# A nanobody at the proline loop of a bacterial monooxygenase

A proline sits in a surface loop of the antibiotic biosynthesis monooxygenase from an unclassified Bermanella. Its ring offers a nonpolar surface, and its backbone carbonyl can accept a hydrogen bond. Our binder is a 126-residue nanobody modelled against this site. All structures and outcomes here are computed, so every statement about binding is a prediction rather than a measurement.

Target sequence: MIKVIIERNIAEGLELNYSDAIRTTLKAVLEAPGYISSQSLTDIHRPNHRLIVINWTSVQAWEKWQSSEERKNALANITPILEGGEKITVAEVR

Starting nanobody: QVQLVESGGGLVQAGDSLRLSCAASGRSISDLAIAWFRQAPGKEREFVAAIIVGLDIIYYADSVRGRFTISKDNAKNTVNLRMNSLKSEDTAIYYCAAIDSSRLQGLARPESWEYWGQGTQVTVSS

The two are predicted to dock like this:
């Protein structure tokens, strides 16, 4: 089991747009082979800094989802409203 | 090369509606992302709404969501902004902006947009 940590910064005044878009993304990832669960977090000191922790069965399952057309389509609504891109960290429990 | 011309601004009372139009020439809007920005005196230009025309993906600033509606008219090569329930804080020069939809990044930043119209004044009196 691995954890994928995604960090995003949302443009000021577009927080509601992000909430809608992330809901759509969650619907898509629920169908991905090897997806286990996810948790959305908000940085207490920087509310527009958002984090997602996603549990996957394997790195290979994550990499297949990461490069998939399904993820690209789900991100199409999110990428334009971000300040910069997203930062992705792939980790295992030790 | 894209030219943009805004129209439809004016003086209205709080609670009124206005419709702005952005007429594009030089390219079909179906290849463009088109946005409205506004600038009040002494303030920076702020994002209002955008449409990725070919995909029909629409974004609204939270401050105008539910009151403003962006739409396209491919036959006239225009993008429109219908502004309902206007408030004094909506007073600004409204600008139309465009970029090739494949190059759109950071839509809320004015520097992300390549082509700009001259602006149209909207004044909302209380």
């Amino acid at each position: 089991m691995i954890k994928v940590i995604i960090e995003r910064n949302i443009a000021e005044g577009l927080e509601l747009n992000y909430s809608d878009a992330i809901r759509t993304t969650l619907k898509a990832v629920l169908e991905a082979p090897g997806y286990i669960s996810s948790q959305s977090l908000t940085d207490i000191h920087r509310p527009n800094h958002r984090l997602i922790v996603i549990n996957w069965t394997s790195v290979q399952a994550w990499e297949k989802w990461q490069s998939s057309e399904e993820r690209k389509n789900a991100l199409a609504n999110i990428t334009p409203i971000l300040e910069g891109g997203e930062k992705i960290t792939v980790a295992e429990v030790r | 090369q894209v030219q943009l011309v805004e129209s439809g601004g004016g003086l209205v009372q709080a609670g009124d509606s206005l419709r702005l139009s952005c007429a594009a020439s030089g390219r079909s809007i179906s290849d463009l992302a088109i946005a409205w920005f506004r600038q009040a005196p002494g303030k920076e230009r702020e994002f209002v709404a955008a449409i990725i025309v070919g995909l029909d993906i629409i974004y609204y600033a939270d401050s105008v969501r539910g009151r403003f509606t962006i739409s396209k008219d491919n036959a006239k090569n225009t993008v429109n902004l219908r502004m309902n329930s206007l408030k004094s804080e909506d007073t600004a020069i409204y600008y139309c902006a465009a970029i090739d939809s494949s190059r759109l990044q950071g839509l809320a930043r004015p520097e992300s947009w390549e082509y700009w119209g001259q602006g149209t004044q909207v004044t909302v009196s209380s």

Numbering runs sequentially along each chain, without an antibody numbering scheme. The proline is target P80, and the nanobody's CDR2 and CDR3 loops both reach it. From the framework, binder F47, Y60, D62 and R65 meet the target between G13 and D20.

Each mutant is built on the baseline, the best design so far, and compared with it. Replacements are always in the binder.

## The surface around target P80 and I81

Problem: Binder Y59 hydrogen-bonds to the backbone of target N77 and, like binder L107, rests against target P80 and I81. L107 also makes a backbone hydrogen bond with P80, while binder G106 grazes target P80 and L82. What follows from Y to V at position 59, G to V at 106 and L to S at 107?

Solution: The mutant is predicted to be strongly deleterious, with no reliable placement on the target. Shrinking 59 and 107 probably strips away nonpolar cover.

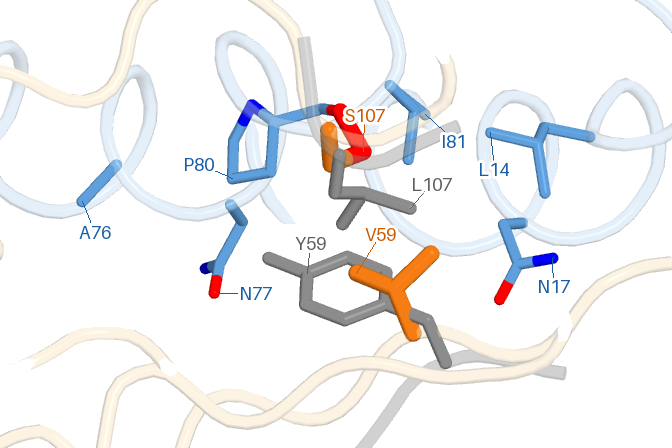
Y to V at 59 and L to S at 107 near target N77, P80 and I81, with old side chains gray, new ones orange and target residues blue. In every panel, a dashed line is a polar contact in that particular model; the discussion ignores those that don't recur across predictions.

Problem: At the same positions, how about Y to L at 59, G to Y at 106 and L to K at 107?

Solution: Again the prediction is strongly deleterious, and the docking is uncertain. Leucine lacks tyrosine's hydroxyl, and lysine may put a charge against a nonpolar surface.

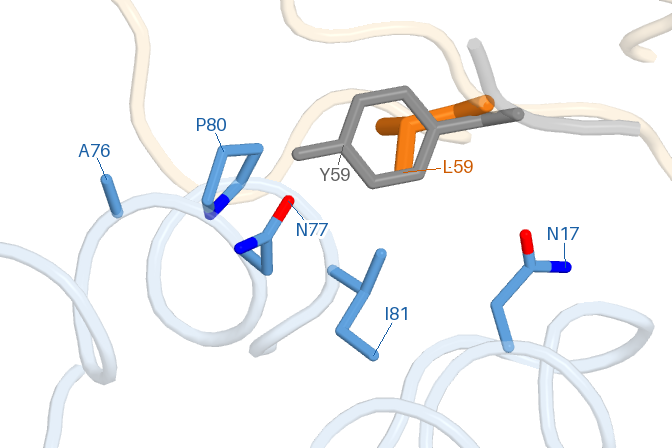
Y to L at 59 beside target N77, P80 and I81.

Problem: Binder L104 brushes target P80, L107 covers it, and R109 forms a salt bridge with target E83. What about L to Y at position 104, L to E at 107 and R to S at 109?

Solution: This combination is predicted to be strongly deleterious and yields no trustworthy complex. Glutamate plausibly suits the proline poorly, and serine cannot form the salt bridge.

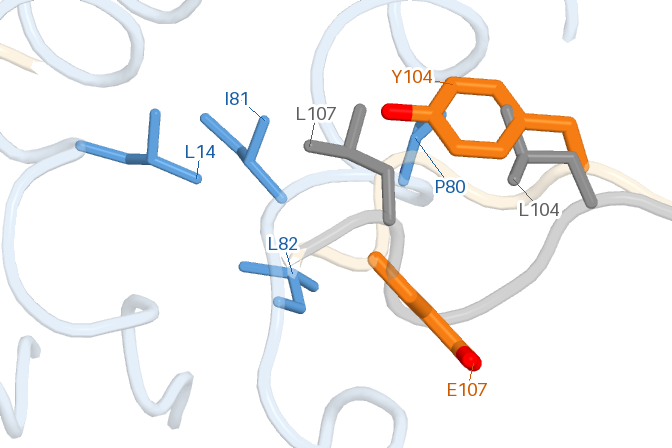
L to E at 107 and L to Y at 104, laid onto the earlier design's pose near target P80 and I81.

Problem: Binder I57 lightly touches target N77, Y59 bonds to its backbone, and G106 skims target P80. What happens with I to T at position 57, Y to N at 59 and G to L at 106?

Solution: A strongly deleterious effect is predicted, again without a dependable pose. Losing the ring at 59 is one suspect among the replacements.

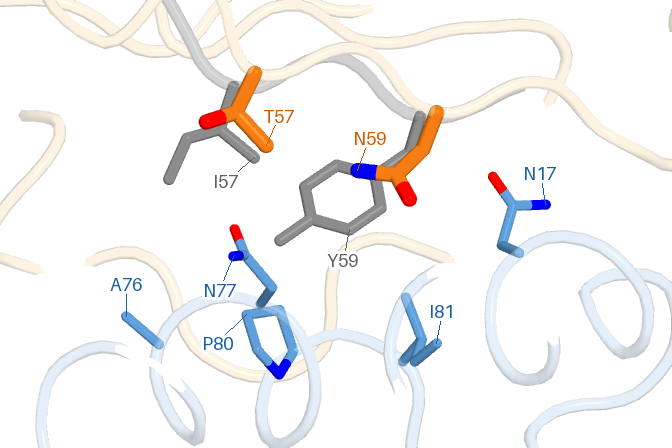
Y to N at 59 and I to T at 57 near target A76, N77 and P80.

## The target's loop backbone and the neighbouring helix

Problem: Binder G106 only skims target P80 and L82, while R109 pairs with target E83. What do G to S at position 106 and R to G at 109 do?

Solution: Together they are predicted to be neutral. S106 hydrogen-bonds to the backbone of target L82, the salt bridge disappears, and binder L107 trades target I81 for L14. The new bond may offset the lost one, or neither may matter much.

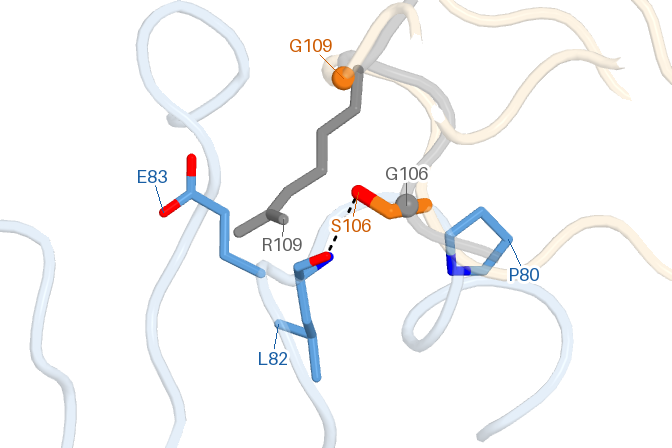
G to S at 106 and R to G at 109 beside target P80, L82 and E83.

Problem: Binder I57 and Y59 meet target N77, and L107 lies against target P80 and I81. How do I to Y at position 57, Y to F at 59 and L to N at 107 fare?

Solution: They are predicted to be deleterious. Y57 gains contact with target A76 and a bond to the target N73 backbone. However, F59 has no hydroxyl for target N77, N107 leaves target I81, and binder R109 loses its salt bridge. The losses apparently outweigh the gains.

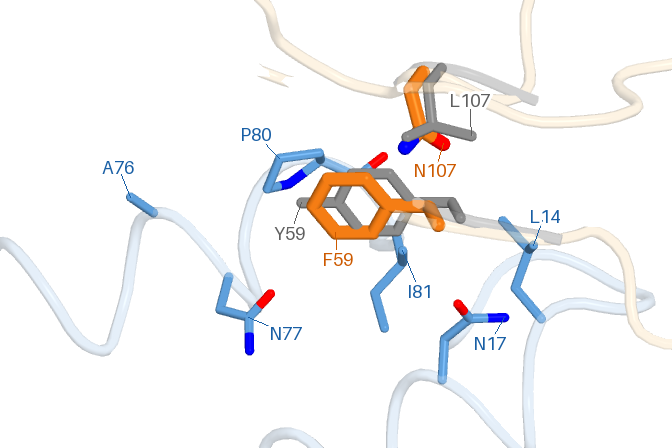
Y to F at 59 and L to N at 107 near target N77, P80 and I81.

Problem: Binder Q105 has no lasting target contact, and G106 has only faint ones. What comes of Q to R at position 105 and G to R at 106?

Solution: The pair is predicted to be strongly beneficial and becomes the baseline. R106 makes a backbone-to-backbone hydrogen bond with target P80, R105 brushes that proline, and binder L104 settles against it. Neither arginine forms a salt bridge, so the gain may come from a better-seated CDR3.

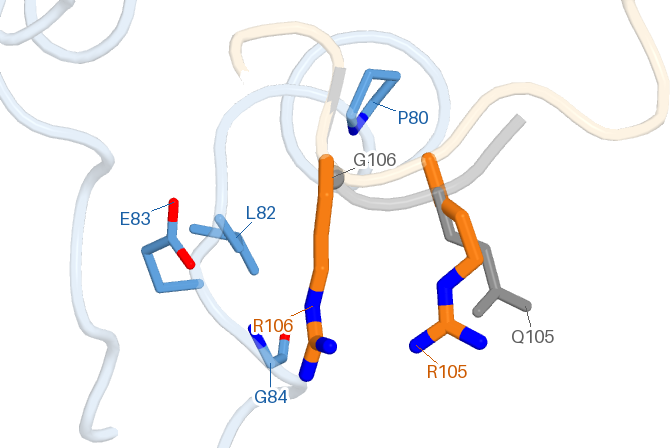
G to R at 106 and Q to R at 105 beside target P80, L82 and E83.

Problem: Binder Y59 now touches target N17 along with N77, P80 and I81, and R106 bonds to P80. What of Y to N at position 59 and R to E at 106?

Solution: The prediction is deleterious. N59 keeps only faint contacts. E106 bonds to the target G84 backbone but lies against target E83, while binder R109 loses its salt bridge. Lost ring packing and neighbouring negative charges could both contribute.

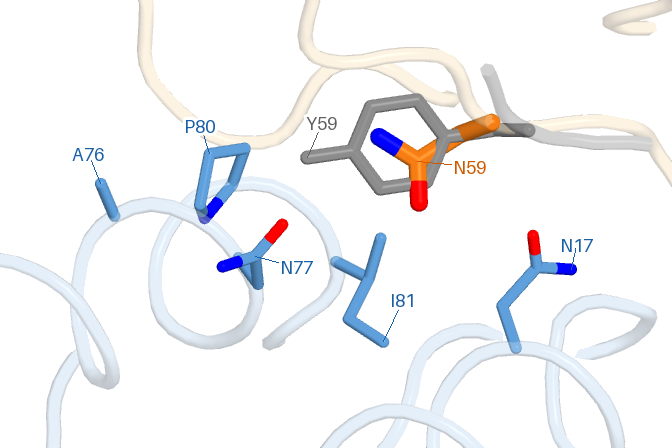
Y to N at 59 near target N17, N77, P80 and I81.

Problem: Binder Y59 spans target N17, N77, P80 and I81, R105 grazes P80, and R106 bonds to it. What results from Y to W at position 59, R to M at 105 and R to K at 106?

Solution: This mutant is predicted to be beneficial and is carried forward. W59 preserves the hydrogen bond to target N77 and adds packing against it, while binder I57 gains target A76. Contacts at 105 and 106 stay the same. Tryptophan, a broader ring that still donates a hydrogen bond, is the likeliest contributor, though it is not tested alone.

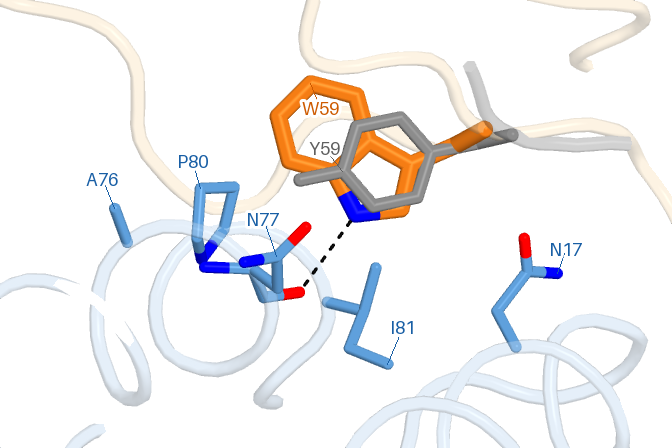
Y to W at 59 among target N17, N77, P80 and I81.

Problem: Binder I57 rests on target A76 and N77, K106 bonds to target P80, and R109 pairs with target E83. What about I to Y at position 57, K to N at 106 and R to K at 109?

Solution: These replacements are predicted to be deleterious. Y57 and N106 retain the old contacts, but K109 hardly reaches target E83. The lost salt bridge may matter here, although an earlier mutant gives it up at no net cost.

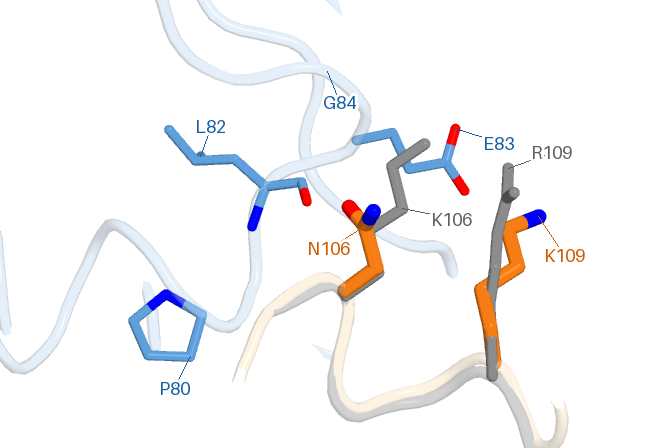
K to N at 106 and R to K at 109 near target P80 and E83.

## CDR2 and CDR3 on either side of target P80

Problem: Binder I57 touches target A76 and N77, L107 covers target P80 and I81, and A108 skims target A11 and L14. How do I to L at position 57, L to Y at 107 and A to V at 108 turn out?

Solution: They are predicted to be strongly deleterious, leaving the nanobody without a credible position. Larger side chains at 107 and 108 may crowd the interface.

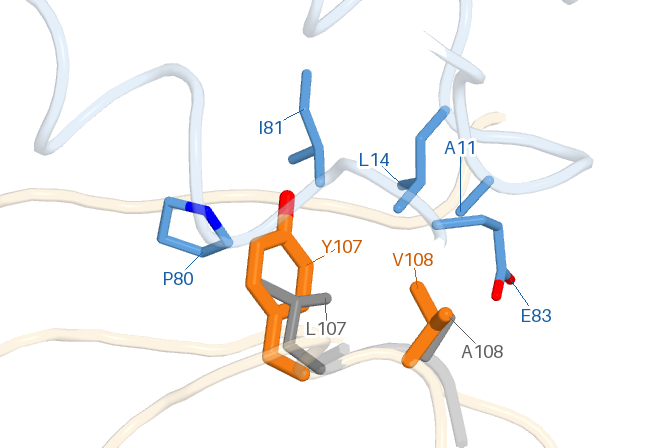
L to Y at 107 and A to V at 108 near target L14, P80 and I81.

Problem: Binder G54 and D56 make no steady contact with the target, whereas L107 lies against target P80 and I81. What follows from G to K at position 54, D to G at 56 and L to V at 107?

Solution: The set is predicted to be beneficial and becomes the baseline. K54 and G56 remain out of contact, and V107 keeps target P80 but releases I81. Binder L104 leaves P80, while K106 exchanges its P80 bond for packing there and bonds to the backbone of target T79 and L82. The smaller valine may let CDR3 shift, though indirect effects from 54 and 56 remain possible.

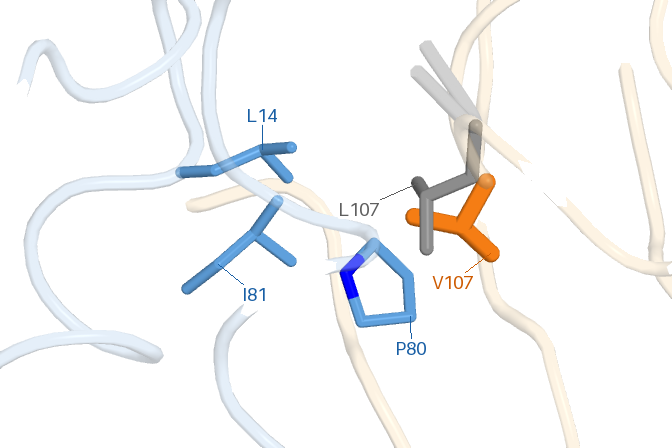
L to V at 107 beside target L14, P80 and I81.

Problem: Binder I58 grazes target N17, K106 bonds to the backbone of target T79, L82 and G84, and R109 pairs with target E83. What do I to P at position 58, K to Q at 106 and R to Y at 109 bring?

Solution: The predicted effect is strongly deleterious. Q106 loses the bonds to target T79 and G84, and Y109 scarcely touches E83. Glutamine probably cannot match lysine's charged tip among backbone carbonyls, and proline may also distort CDR2.

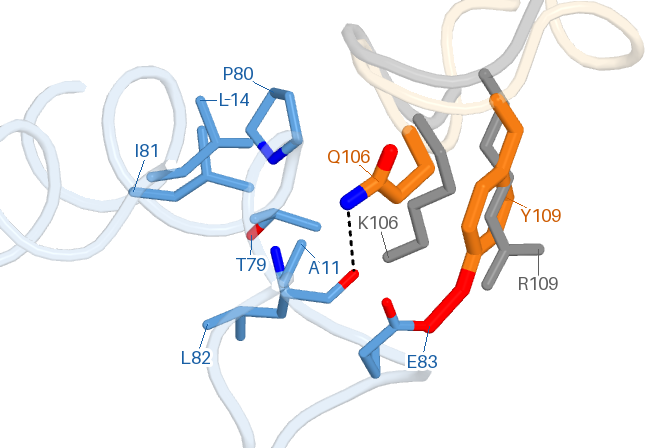
K to Q at 106 and R to Y at 109 near target T79, L82 and E83.

Problem: Binder K106 engages the target loop's backbone, V107 sits on target P80, and A108 brushes target L14. What about K to Q at position 106, V to S at 107 and A to Y at 108?

Solution: This mutant is also predicted to be strongly deleterious. Y108 gains contact with target A11, L14, I81 and L82. Yet Q106 holds only target L82, S107 swaps packing on P80 for a further hydrogen bond, and binder R109 loses its salt bridge. The new contacts seem unable to repay those losses.

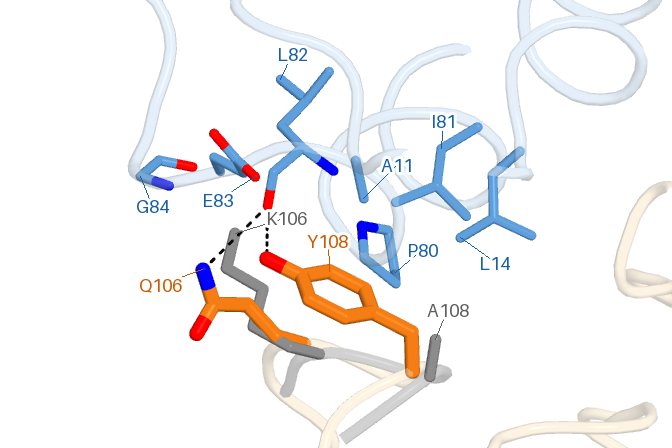
K to Q at 106 and A to Y at 108 near target L14, I81 and L82.

Problem: Binder I57 meets target A76 and N77, I58 skims target N17, and V107 covers target P80. How do I to F at position 57, I to L at 58 and V to S at 107 compare?

Solution: They are predicted to be strongly deleterious. F57 keeps its neighbours, L58 drifts out of contact, and S107 again bonds to target P80 without covering it. Binder W59 loses target N77 and K106 loses its bond to target T79, suggesting that both loops slip.

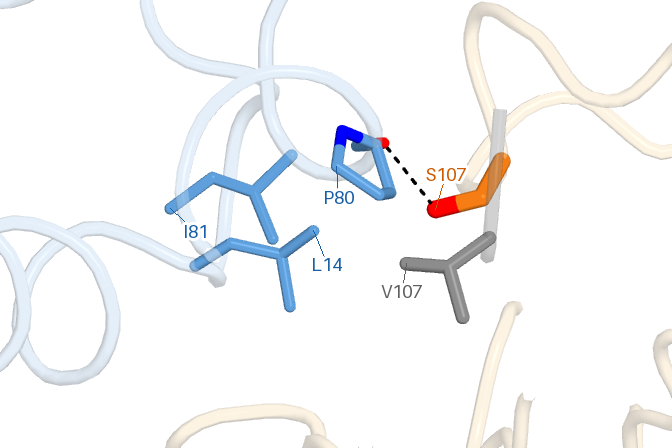
V to S at 107 beside target P80 and I81.

Problem: Binder I57 contacts target A76 and N77, M105 brushes target P80, and V107 rests on it. What happens with I to T at position 57, M to F at 105 and V to L at 107?

Solution: The prediction is deleterious. T57 keeps only a faint touch on target N77, and F105 still just brushes P80. L107 regains target I81, but binder K106 reverts to its P80 backbone bond and loses target T79 and L82. This supports the inference that valine at 107 helps position the lysine.

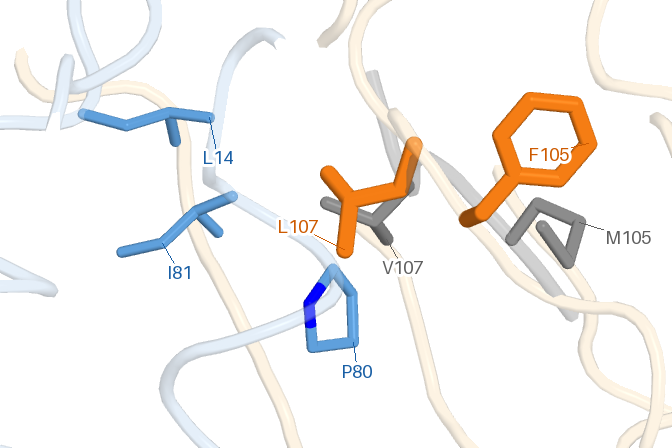
V to L at 107 and M to F at 105 near target P80 and I81.

Problem: Binder I57 lies against the target helix at A76 and N77, while K106 and V107 hold the loop around target P80. What comes of I to M at position 57, K to I at 106 and V to G at 107?

Solution: The mutant is predicted to be strongly deleterious, with no convincing pose. Isoleucine's side chain cannot donate hydrogen bonds and glycine offers no side chain to pack, which probably weakens CDR3's hold.

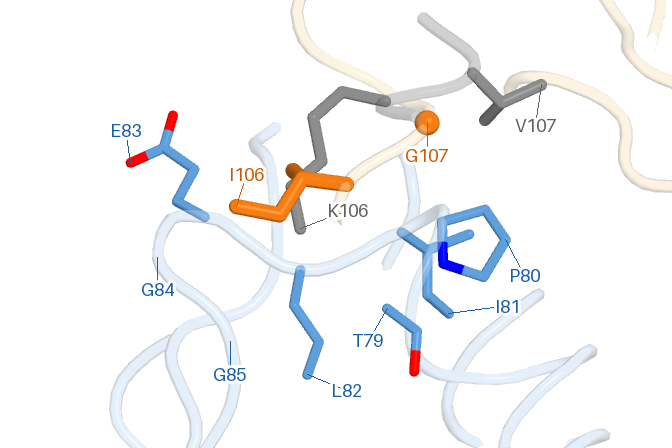
K to I at 106 and V to G at 107 near target T79, P80, L82 and G84.

## What this site wants from a binder

The best design overall carries K54, G56, W59, M105, K106 and V107. It has a confidently modelled interface and is predicted to bind far better than the start.

Final nanobody: QVQLVESGGGLVQAGDSLRLSCAASGRSISDLAIAWFRQAPGKEREFVAAIIVKLGIIWYADSVRGRFTISKDNAKNTVNLRMNSLKSEDTAIYYCAAIDSSRLMKVARPESWEYWGQGTQVTVSS

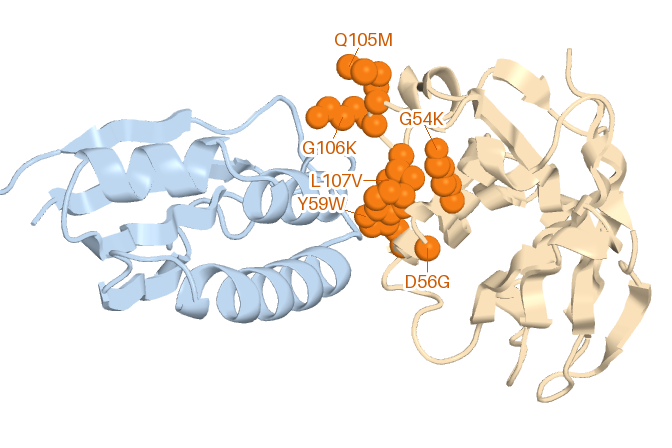
The whole final complex, with the target pale blue, the binder pale orange and side chains that differ from the start as orange spheres.

The predictions favor enclosing target P80 from both loops. Binder position 59 suits a large ring that can donate a hydrogen bond to target N77, as tryptophan does. Position 107 suits a compact nonpolar side chain such as valine, and lysine at 106 can then reach the backbone of target T79, L82 and G84. I57 against the target helix and R109 opposite target E83 play supporting roles, though the salt bridge is not always needed. The framework contacts, including binder R65 with target D20, persist but are never varied.

The predictions argue against small or nonaromatic residues at 59, polar residues, glycine or tyrosine at 107, glutamate at 106 and added bulk at 108. Because every mutant combines replacements, these preferences are inferred from patterns across designs.